The starting design is a nanobody aimed at a DUF465 domain-containing protein from Pseudomonadota. It sits against a helical surface of the target, with CDR3 supplying most of the contacts and CDR1 and CDR2 adding hydrophobic ones.

Target sequence: MHVEHHSLSNDFPEKQAQLLKLSQEDPTFARKAENYEALSQRIRSLEDGADSATLESLKQEHRVLKEDIARDLKRAAGGSCCGGCCG

Starting nanobody: QVQLVESGGGLVQPGGSLRLSCAASGFTSRIYPMAWFRQAPGKEREGVSWLNIVEGTTTYVDSVKDRFTISRHNANNTVYLQMNMLKPEDTAIYYCAARDSLRDATGAEEYDYWGQGTQVTVSS

Predicted starting complex, target first:
């Protein structure tokens, strides 16, 4: 079984290492990643005939969460220092 | 800015019915799982009913099954608890709660936002 429902991997293909690291080390990020996948699955299931107000609300939440996750990934990547050379 | 506001509590006779409402506002996510908890005087707070609209699931504690029904209006993020065949032991303050995670959870410690509660009294 693959991690086929990892929508974050598709949306941030160049940040795989940060995705894995934060998901293991940061419980808050892991929660965001889980929510992103749940939202992605629900949006797909609703596209065929769901309440359009609900779908729009879910899409807005998906975008907000994606931007929040992008900020976390950028912080994790940009804040790195090599050992002993930050100083 | 996040608020949960309960309403619909009151005094009712045994066997009667009441419908509680929980209006949610100020959430950045309008799809958070929501639940009802209750606490009677001198007792521990207990979960009553849980609703997760992302997964489309509902759950009830055994003592209220077949008597209580949880429901939600998606457009306004309002959750209801229809309580039928009420008994004196249902007397409690009823709290609406919500959590940031879209996963199901049953324990009160898993819930991040709480209303102030609404009193339900079942007395003859």
């Amino acid at each position: 079984m693959h991690v086929e429902h990892h929508s974050l991997s598709n949306d941030f293909p160049e940040k795989q290492a940060q995705l894995l690291k934060l998901s293991q080390e940061d419980p808050t990020f892991a929660r965001k990643a889980e929510n992103y996948e749940a939202l992605s699955q629900r949006i797909r299931s609703l596209e065929d005939g769901a309440d359009s107000a609900t779908l729009e609300s879910l899409k807005q939440e998906h975008r907000v969460l994606k931007e929040d996750i992008a900020r976390d990934l950028k912080r994790a990547a940009g804040g790195s220092c090599c050992g002993g050379c930050c100083g | 800015q996040v608020q949960l506001v309960e309403s619909g509590g009151g005094l009712v006779q045994p066997g009667g019915s009441l419908r509680l409402s929980c209006a949610a506002s100020g959430f950045t996510s309008r799809i958070y799982p929501m639940a009802w908890f209750r606490q009677a005087p001198g007792k521990e707070r207990e979960g009553v009913s849980w609703l997760n609209i992302v997964e489309g699931t509902t759950t009830y504690v055994d003592s209220v099954k077949d008597r209580f029904t949880i429901s939600r209006h998606n457009a306004n993020n309002t959750v209801y608890l229809q309580m039928n065949m009420l008994k004196p032991e249902d007397t409690a303050i009823y709290y609406c709660a919500a959590r940031d995670s879209l996963r199901d959870a049953t324990g009160a410690e898993e819930y991040d936002y709480w209303g102030q509660g609404t009193q339900v009294t079942v007395s003859s």

All structures and outcomes here are computed, so any gain or loss is a prediction and not a measured affinity. Numbering runs sequentially along each chain and follows no antibody scheme.

In the binder's CDR3, the backbones of Asp100 and Leu102 hydrogen-bond to target Asn35, and Leu102 also rests against Asn35 and Ala38. Binder Ser101 lies on target Arg31, binder Arg103 lies on target Glu34, and binder Arg99 comes close to the like charge of Arg31. Ile31 in CDR1 meets the target's Leu39 and Leu58, while Val54 in CDR2 meets its Ala38. Each variant mutates the binder and is compared with the running best, initially this design.

We begin in CDR2 with isoleucine 53 to glutamate, where the isoleucine only grazes target Arg42. When this mutation is introduced, predicted binding improves, and the variant becomes the running best. The glutamate also just grazes Arg42, so the contacts do not explain the gain. A negative charge near an arginine could help at a distance, though no salt bridge appears.

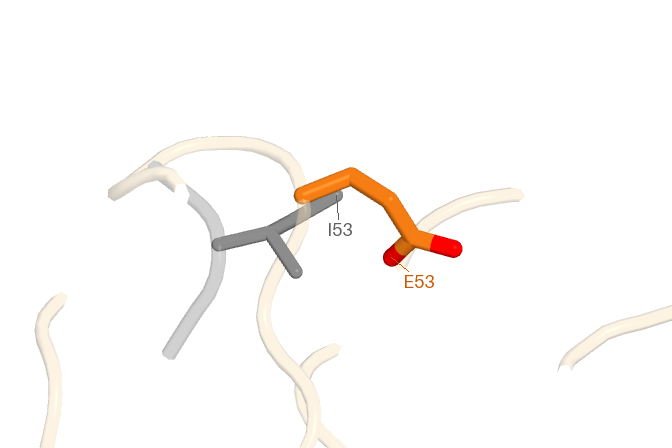
Isoleucine 53 to glutamate, with the old side chain gray and the new one orange; target residues, blue in these close-ups, are too distant to be drawn here. In every panel, a dashed line is a polar contact in that particular model; only those that persist from model to model count as bonds in the text.

Next is glutamate 53 to valine, replacing the acid at the fringe of target Arg42. This mutation strongly disfavors binding in the model, and Glu53 stays. The variant has no reliable docked arrangement from which to read contacts. Losing the charge may contribute, but so large an effect from so light a contact is unexplained.

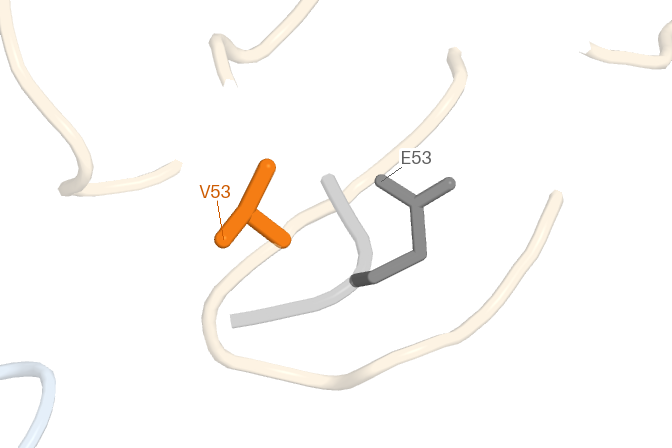
Glutamate 53 to valine, with no target residue near enough to show.

Glutamate 53 to proline changes the same lightly touching residue. Within the binder, this change decreases predicted affinity and is dropped. The model again cannot place the nanobody with confidence. Proline removes the charge and restricts the backbone, and either could matter for a loop beside target Arg42.

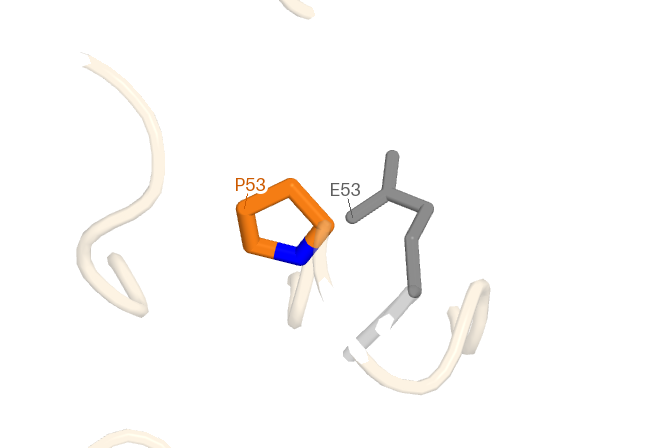
Glutamate 53 to proline, without any target residue in drawing range.

In CDR3 we have leucine 102 to phenylalanine. In the running best, the leucine lies against target Asn35 and Leu39, with its backbone hydrogen-bonded to Asn35. The binder bearing this mutation is predicted to engage the target more tightly, so Phe102 is carried forward. It keeps the same partners and the same hydrogen bond. The broad ring probably covers that patch of helix more fully than leucine does.

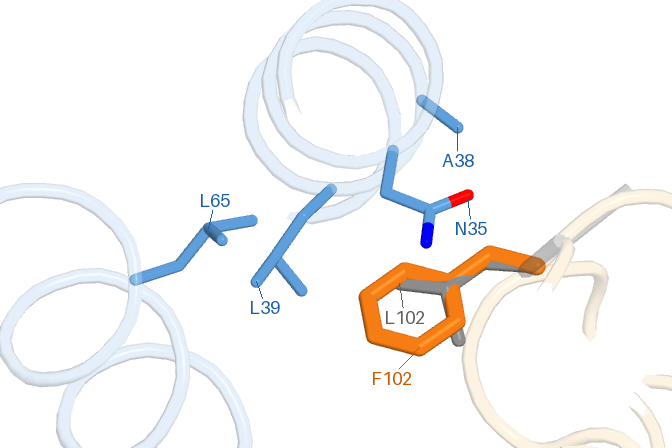
Leucine 102 to phenylalanine, shown with target Asn35, Ala38, Leu39 and Leu65.

Isoleucine 31 to leucine alters a CDR1 residue that at this stage rests on target Glu61. Against the running best, it is predicted to leave binding about the same, and Ile31 is retained. The leucine touches target Leu58 as well as Glu61, while a backbone hydrogen bond between binder Glu53 and target Arg42 disappears. The gain and loss may cancel, or the site may simply accept either isomer.

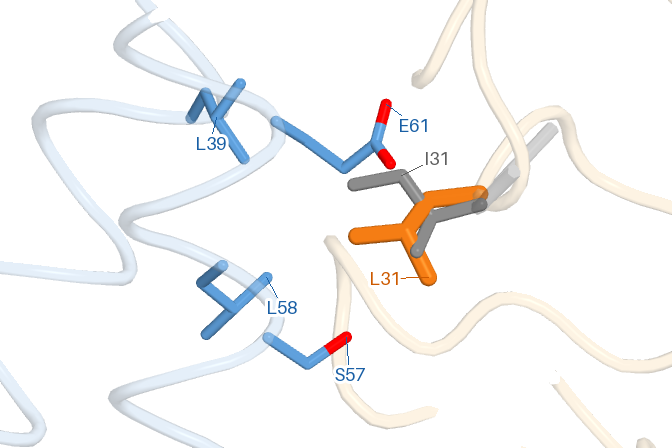
Isoleucine 31 to leucine among target Leu39, Ser57, Leu58 and Glu61.

Next door is tyrosine 32 to histidine, where the tyrosine has no consistent contact with the target. The modeled complex suggests that this mutation does not appreciably change binding, and it is not adopted. Histidine finds no lasting partner either, although binder Ile31 picks up target Leu58. A neutral result is reasonable for a swap of rings outside the contact surface.

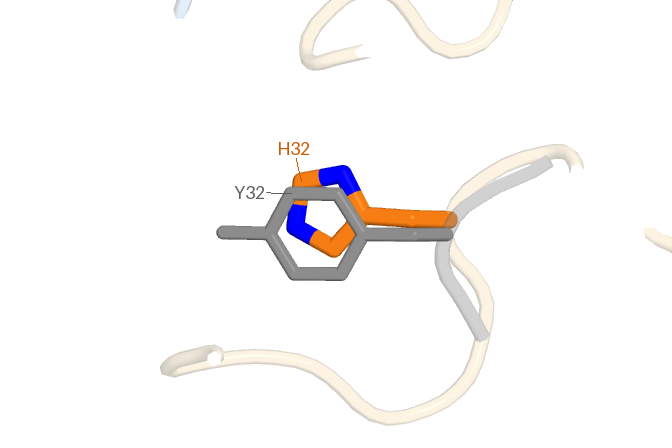
Tyrosine 32 to histidine, with no target residue close enough to appear.

Back in CDR2 comes valine 54 to tryptophan. The valine nestles against target Ala38 and Leu39, and its backbone hydrogen-bonds to Arg42. When tryptophan is introduced into the running best, predicted binding declines sharply, so Val54 remains. No trustworthy pose emerges. The likely reason is size, since a valine already lying close to the helix may leave no room for an indole ring.

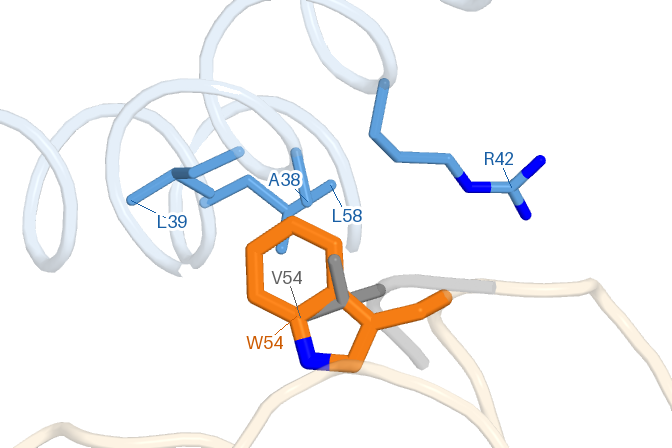
Valine 54 to tryptophan beside target Ala38, Leu39, Arg42 and Leu58.

Serine 29 to threonine adds a methyl group to a CDR1 residue that hydrogen-bonds to target Glu61. This mutation favors binding in the model and joins the running best. Thr29 loses that hydrogen bond and only brushes target Glu61, Val64 and Leu65. Around it, however, binder Thr28 now rests on target Asp68, and binder Ile31 on target Leu58. The benefit seems to be indirect, with the branched side chain perhaps seating the whole loop better.

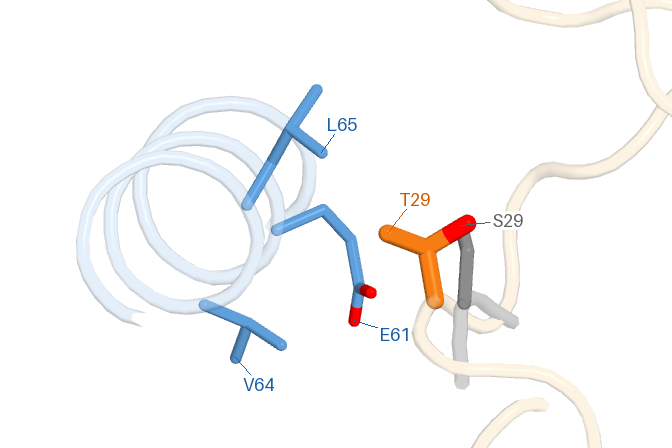
Serine 29 to threonine near target Glu61, Val64 and Leu65.

Phenylalanine 102 to methionine replaces the ring lying on target Asn35 and Leu39. Within the binder, this change greatly decreases predicted affinity, and Phe102 stays. Methionine touches both residues and preserves the backbone hydrogen bond to Asn35, so the contacts alone do not account for the drop. Given the leucine result, I infer that a broad, rigid side chain suits this spot better than a slimmer, more flexible one.

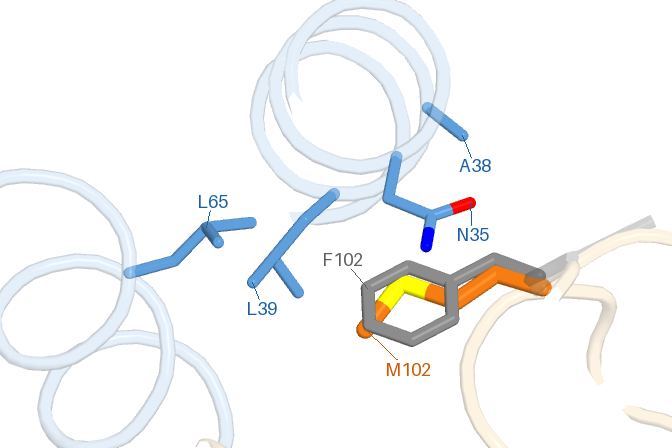
Phenylalanine 102 to methionine, with target Asn35, Ala38, Leu39 and Leu65.

Serine 101 to valine changes the small CDR3 residue that sits against target Arg31. The binder bearing valine is expected to engage the target less tightly than the running best does, and it is set aside. Val101 still meets Arg31, but over in CDR1, Thr28 loses target Asp68. A bulkier, nonpolar group beside the arginine may nudge the nanobody out of position.

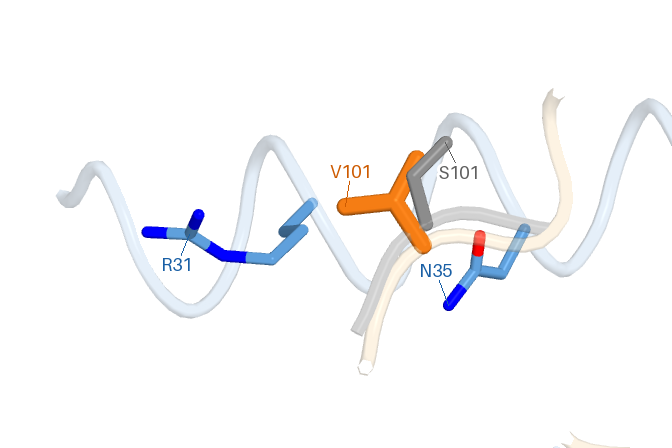
Serine 101 to valine next to target Arg31 and Asn35.

With arginine 30 to tyrosine, the outgoing CDR1 residue both lies along target Glu61 and hydrogen-bonds to it through the backbone. Against the running best, this mutation is predicted to make a much poorer binder, so Arg30 is kept. The backbone bond survives, but the packing on Glu61 goes, as does the contact between binder Thr28 and target Asp68. A long, positive side chain presumably complements the glutamate in a way that a stiff, neutral ring cannot.

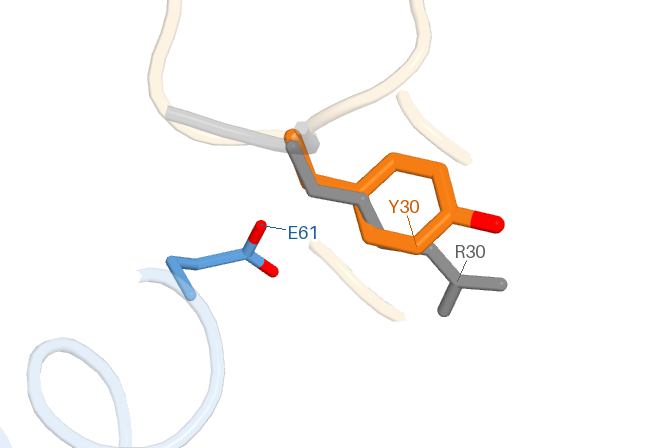
Arginine 30 to tyrosine alongside target Glu61.

Arginine 103 to valine shortens a CDR3 residue that now leans on target Ala38. The modeled complex suggests that this loosens binding, and the running best stands. Val103 makes no persistent contact with the target. Arginine's long hydrocarbon stem can serve as a packing surface, and valine is probably too short to stand in for it.

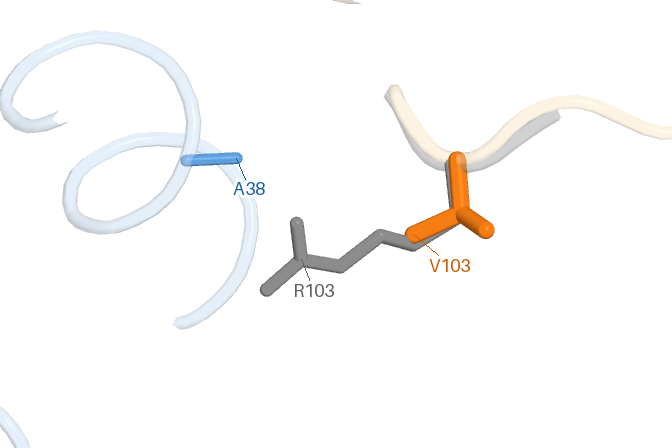
Arginine 103 to valine, shown with target Ala38.

Phenylalanine 102 to serine puts a small polar group in place of the ring covering target Asn35 and Leu39. When it is introduced into the running best, predicted binding falls steeply, and the variant is discarded. The model no longer settles on a convincing complex. Serine offers little to cover Leu39, which fits the idea that this position is a hydrophobic anchor.

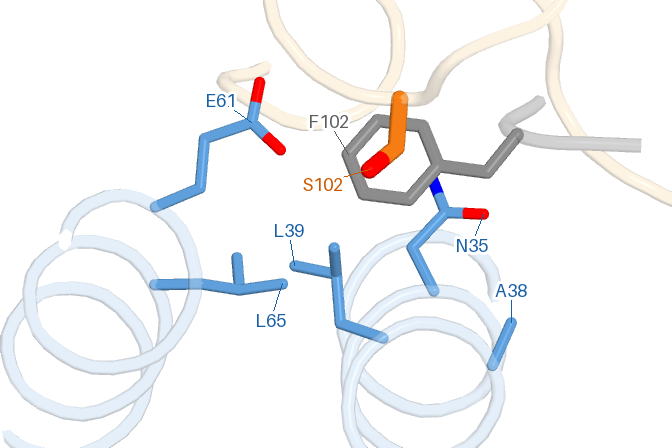
Phenylalanine 102 to serine amid target Asn35, Ala38, Leu39, Glu61 and Leu65.

Aspartate 100 to threonine concerns a CDR3 residue whose contact is a backbone hydrogen bond to target Asn35. This mutation is predicted to disfavor binding, so Asp100 stays. Threonine keeps that bond and even adds one to target Arg31, so the contacts do not explain the loss. Possibly the aspartate's charge eases the approach between target Arg31 and the binder's own arginines, or helps shape the loop.

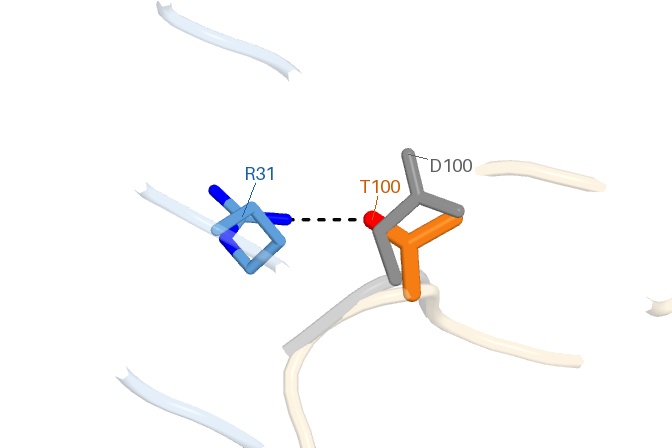
Aspartate 100 to threonine near target Arg31.

Threonine 28 to tyrosine enlarges the CDR1 residue resting on target Asp68. Within the binder, this change lowers computed affinity and is not kept. Tyr28 leaves Asp68, hydrogen-bonds to target Asn35 and lies against Leu65. Binder Arg30 gains a salt bridge to target Glu61, while binder Ile31 loses target Leu58. The larger residue appears to rearrange CDR1's contacts, and the new ones may be worth less than those they displace.

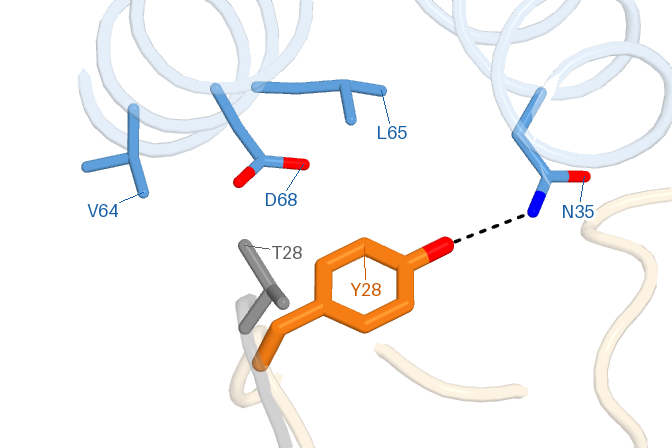
Threonine 28 to tyrosine with target Asn35, Val64, Leu65 and Asp68.

Arginine 103 to asparagine swaps the side chain leaning on target Ala38 for a short amide. The binder bearing it is predicted to engage the target far less tightly than the running best does, and Arg103 is retained. Asn103 has no stable partner, and the nanobody shifts. Binder Ile31 reaches target Ser57 and binder Phe102 reaches target Glu61, while Thr28 lets go of Asp68 and Arg30 loses both contacts with Glu61. As with valine, the missing length or charge is a likely cause, and the shift may explain the larger penalty.

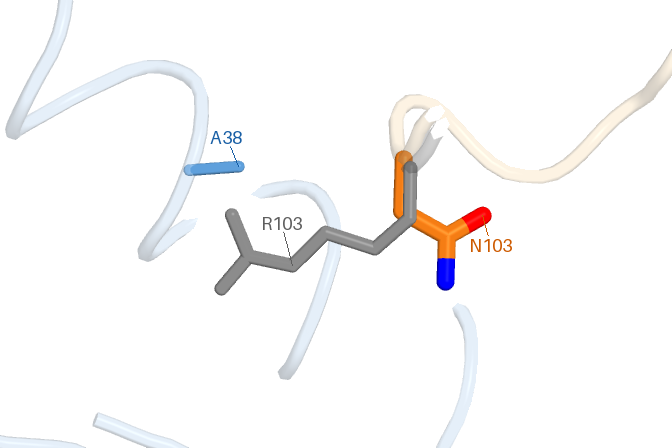
Arginine 103 to asparagine, shown with target Ala38.

Serine 101 to methionine lengthens the residue that abuts target Arg31. Against the running best, it is predicted to leave the binder much weaker, so Ser101 remains. Methionine touches target Glu34 as well as Arg31, and binder Arg103 forms a salt bridge with Glu34. These additions give no clear reason for the loss. Taken with valine, the result suggests that this charged patch prefers a small, polar neighbor.

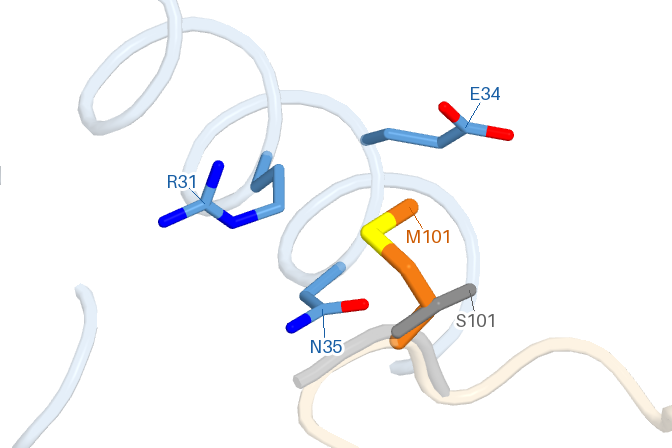
Serine 101 to methionine beside target Arg31, Glu34 and Asn35.

The best design overall carries three mutations: isoleucine 53 to glutamate, leucine 102 to phenylalanine and serine 29 to threonine. It is predicted to bind far better than the start, and its interface is modeled with confidence.

Final nanobody: QVQLVESGGGLVQPGGSLRLSCAASGFTTRIYPMAWFRQAPGKEREGVSWLNEVEGTTTYVDSVKDRFTISRHNANNTVYLQMNMLKPEDTAIYYCAARDSFRDATGAEEYDYWGQGTQVTVSS

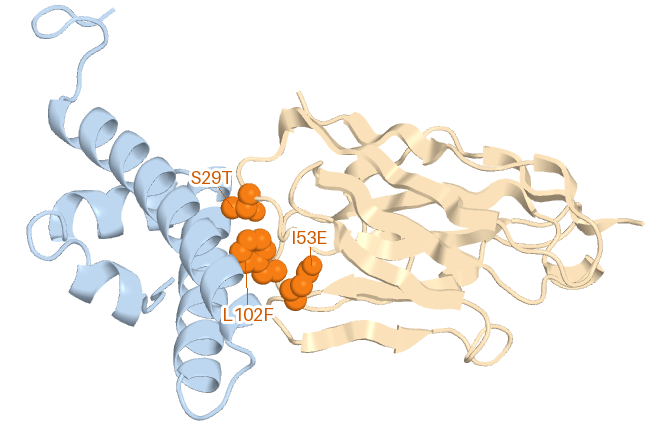
The whole final complex, with the target pale blue, the binder pale orange and the side chains that differ from the start as orange spheres.

For this target, the predictions favor a CDR3 whose backbone hydrogen-bonds to Asn35 from positions 100 and 102, with a broad aromatic at 102 covering target Asn35 and Leu39. Around that anchor they favor aspartate at 100, a small serine at 101 against target Arg31, and a long arginine at 103 reaching target Ala38. In CDR2, they favor a compact valine at 54 on target Ala38 and Leu39 and glutamate at 53, with both backbones bonding to target Arg42.

In CDR1, the preferred arrangement is Thr28 on target Asp68, threonine at 29, Arg30 along target Glu61, and isoleucine or leucine at 31 against target Leu58 and Glu61. Framework Asn74 adds a hydrogen bond to target Ser57, though its importance is untested. The predictions argue against large rings at binder positions 28, 30 and 54, valine or proline at 53, larger nonpolar residues at 101, and smaller ones at 102 or 103. Extra contacts alone are a poor guide here, since several variants gain hydrogen bonds or salt bridges and are still predicted to bind less well.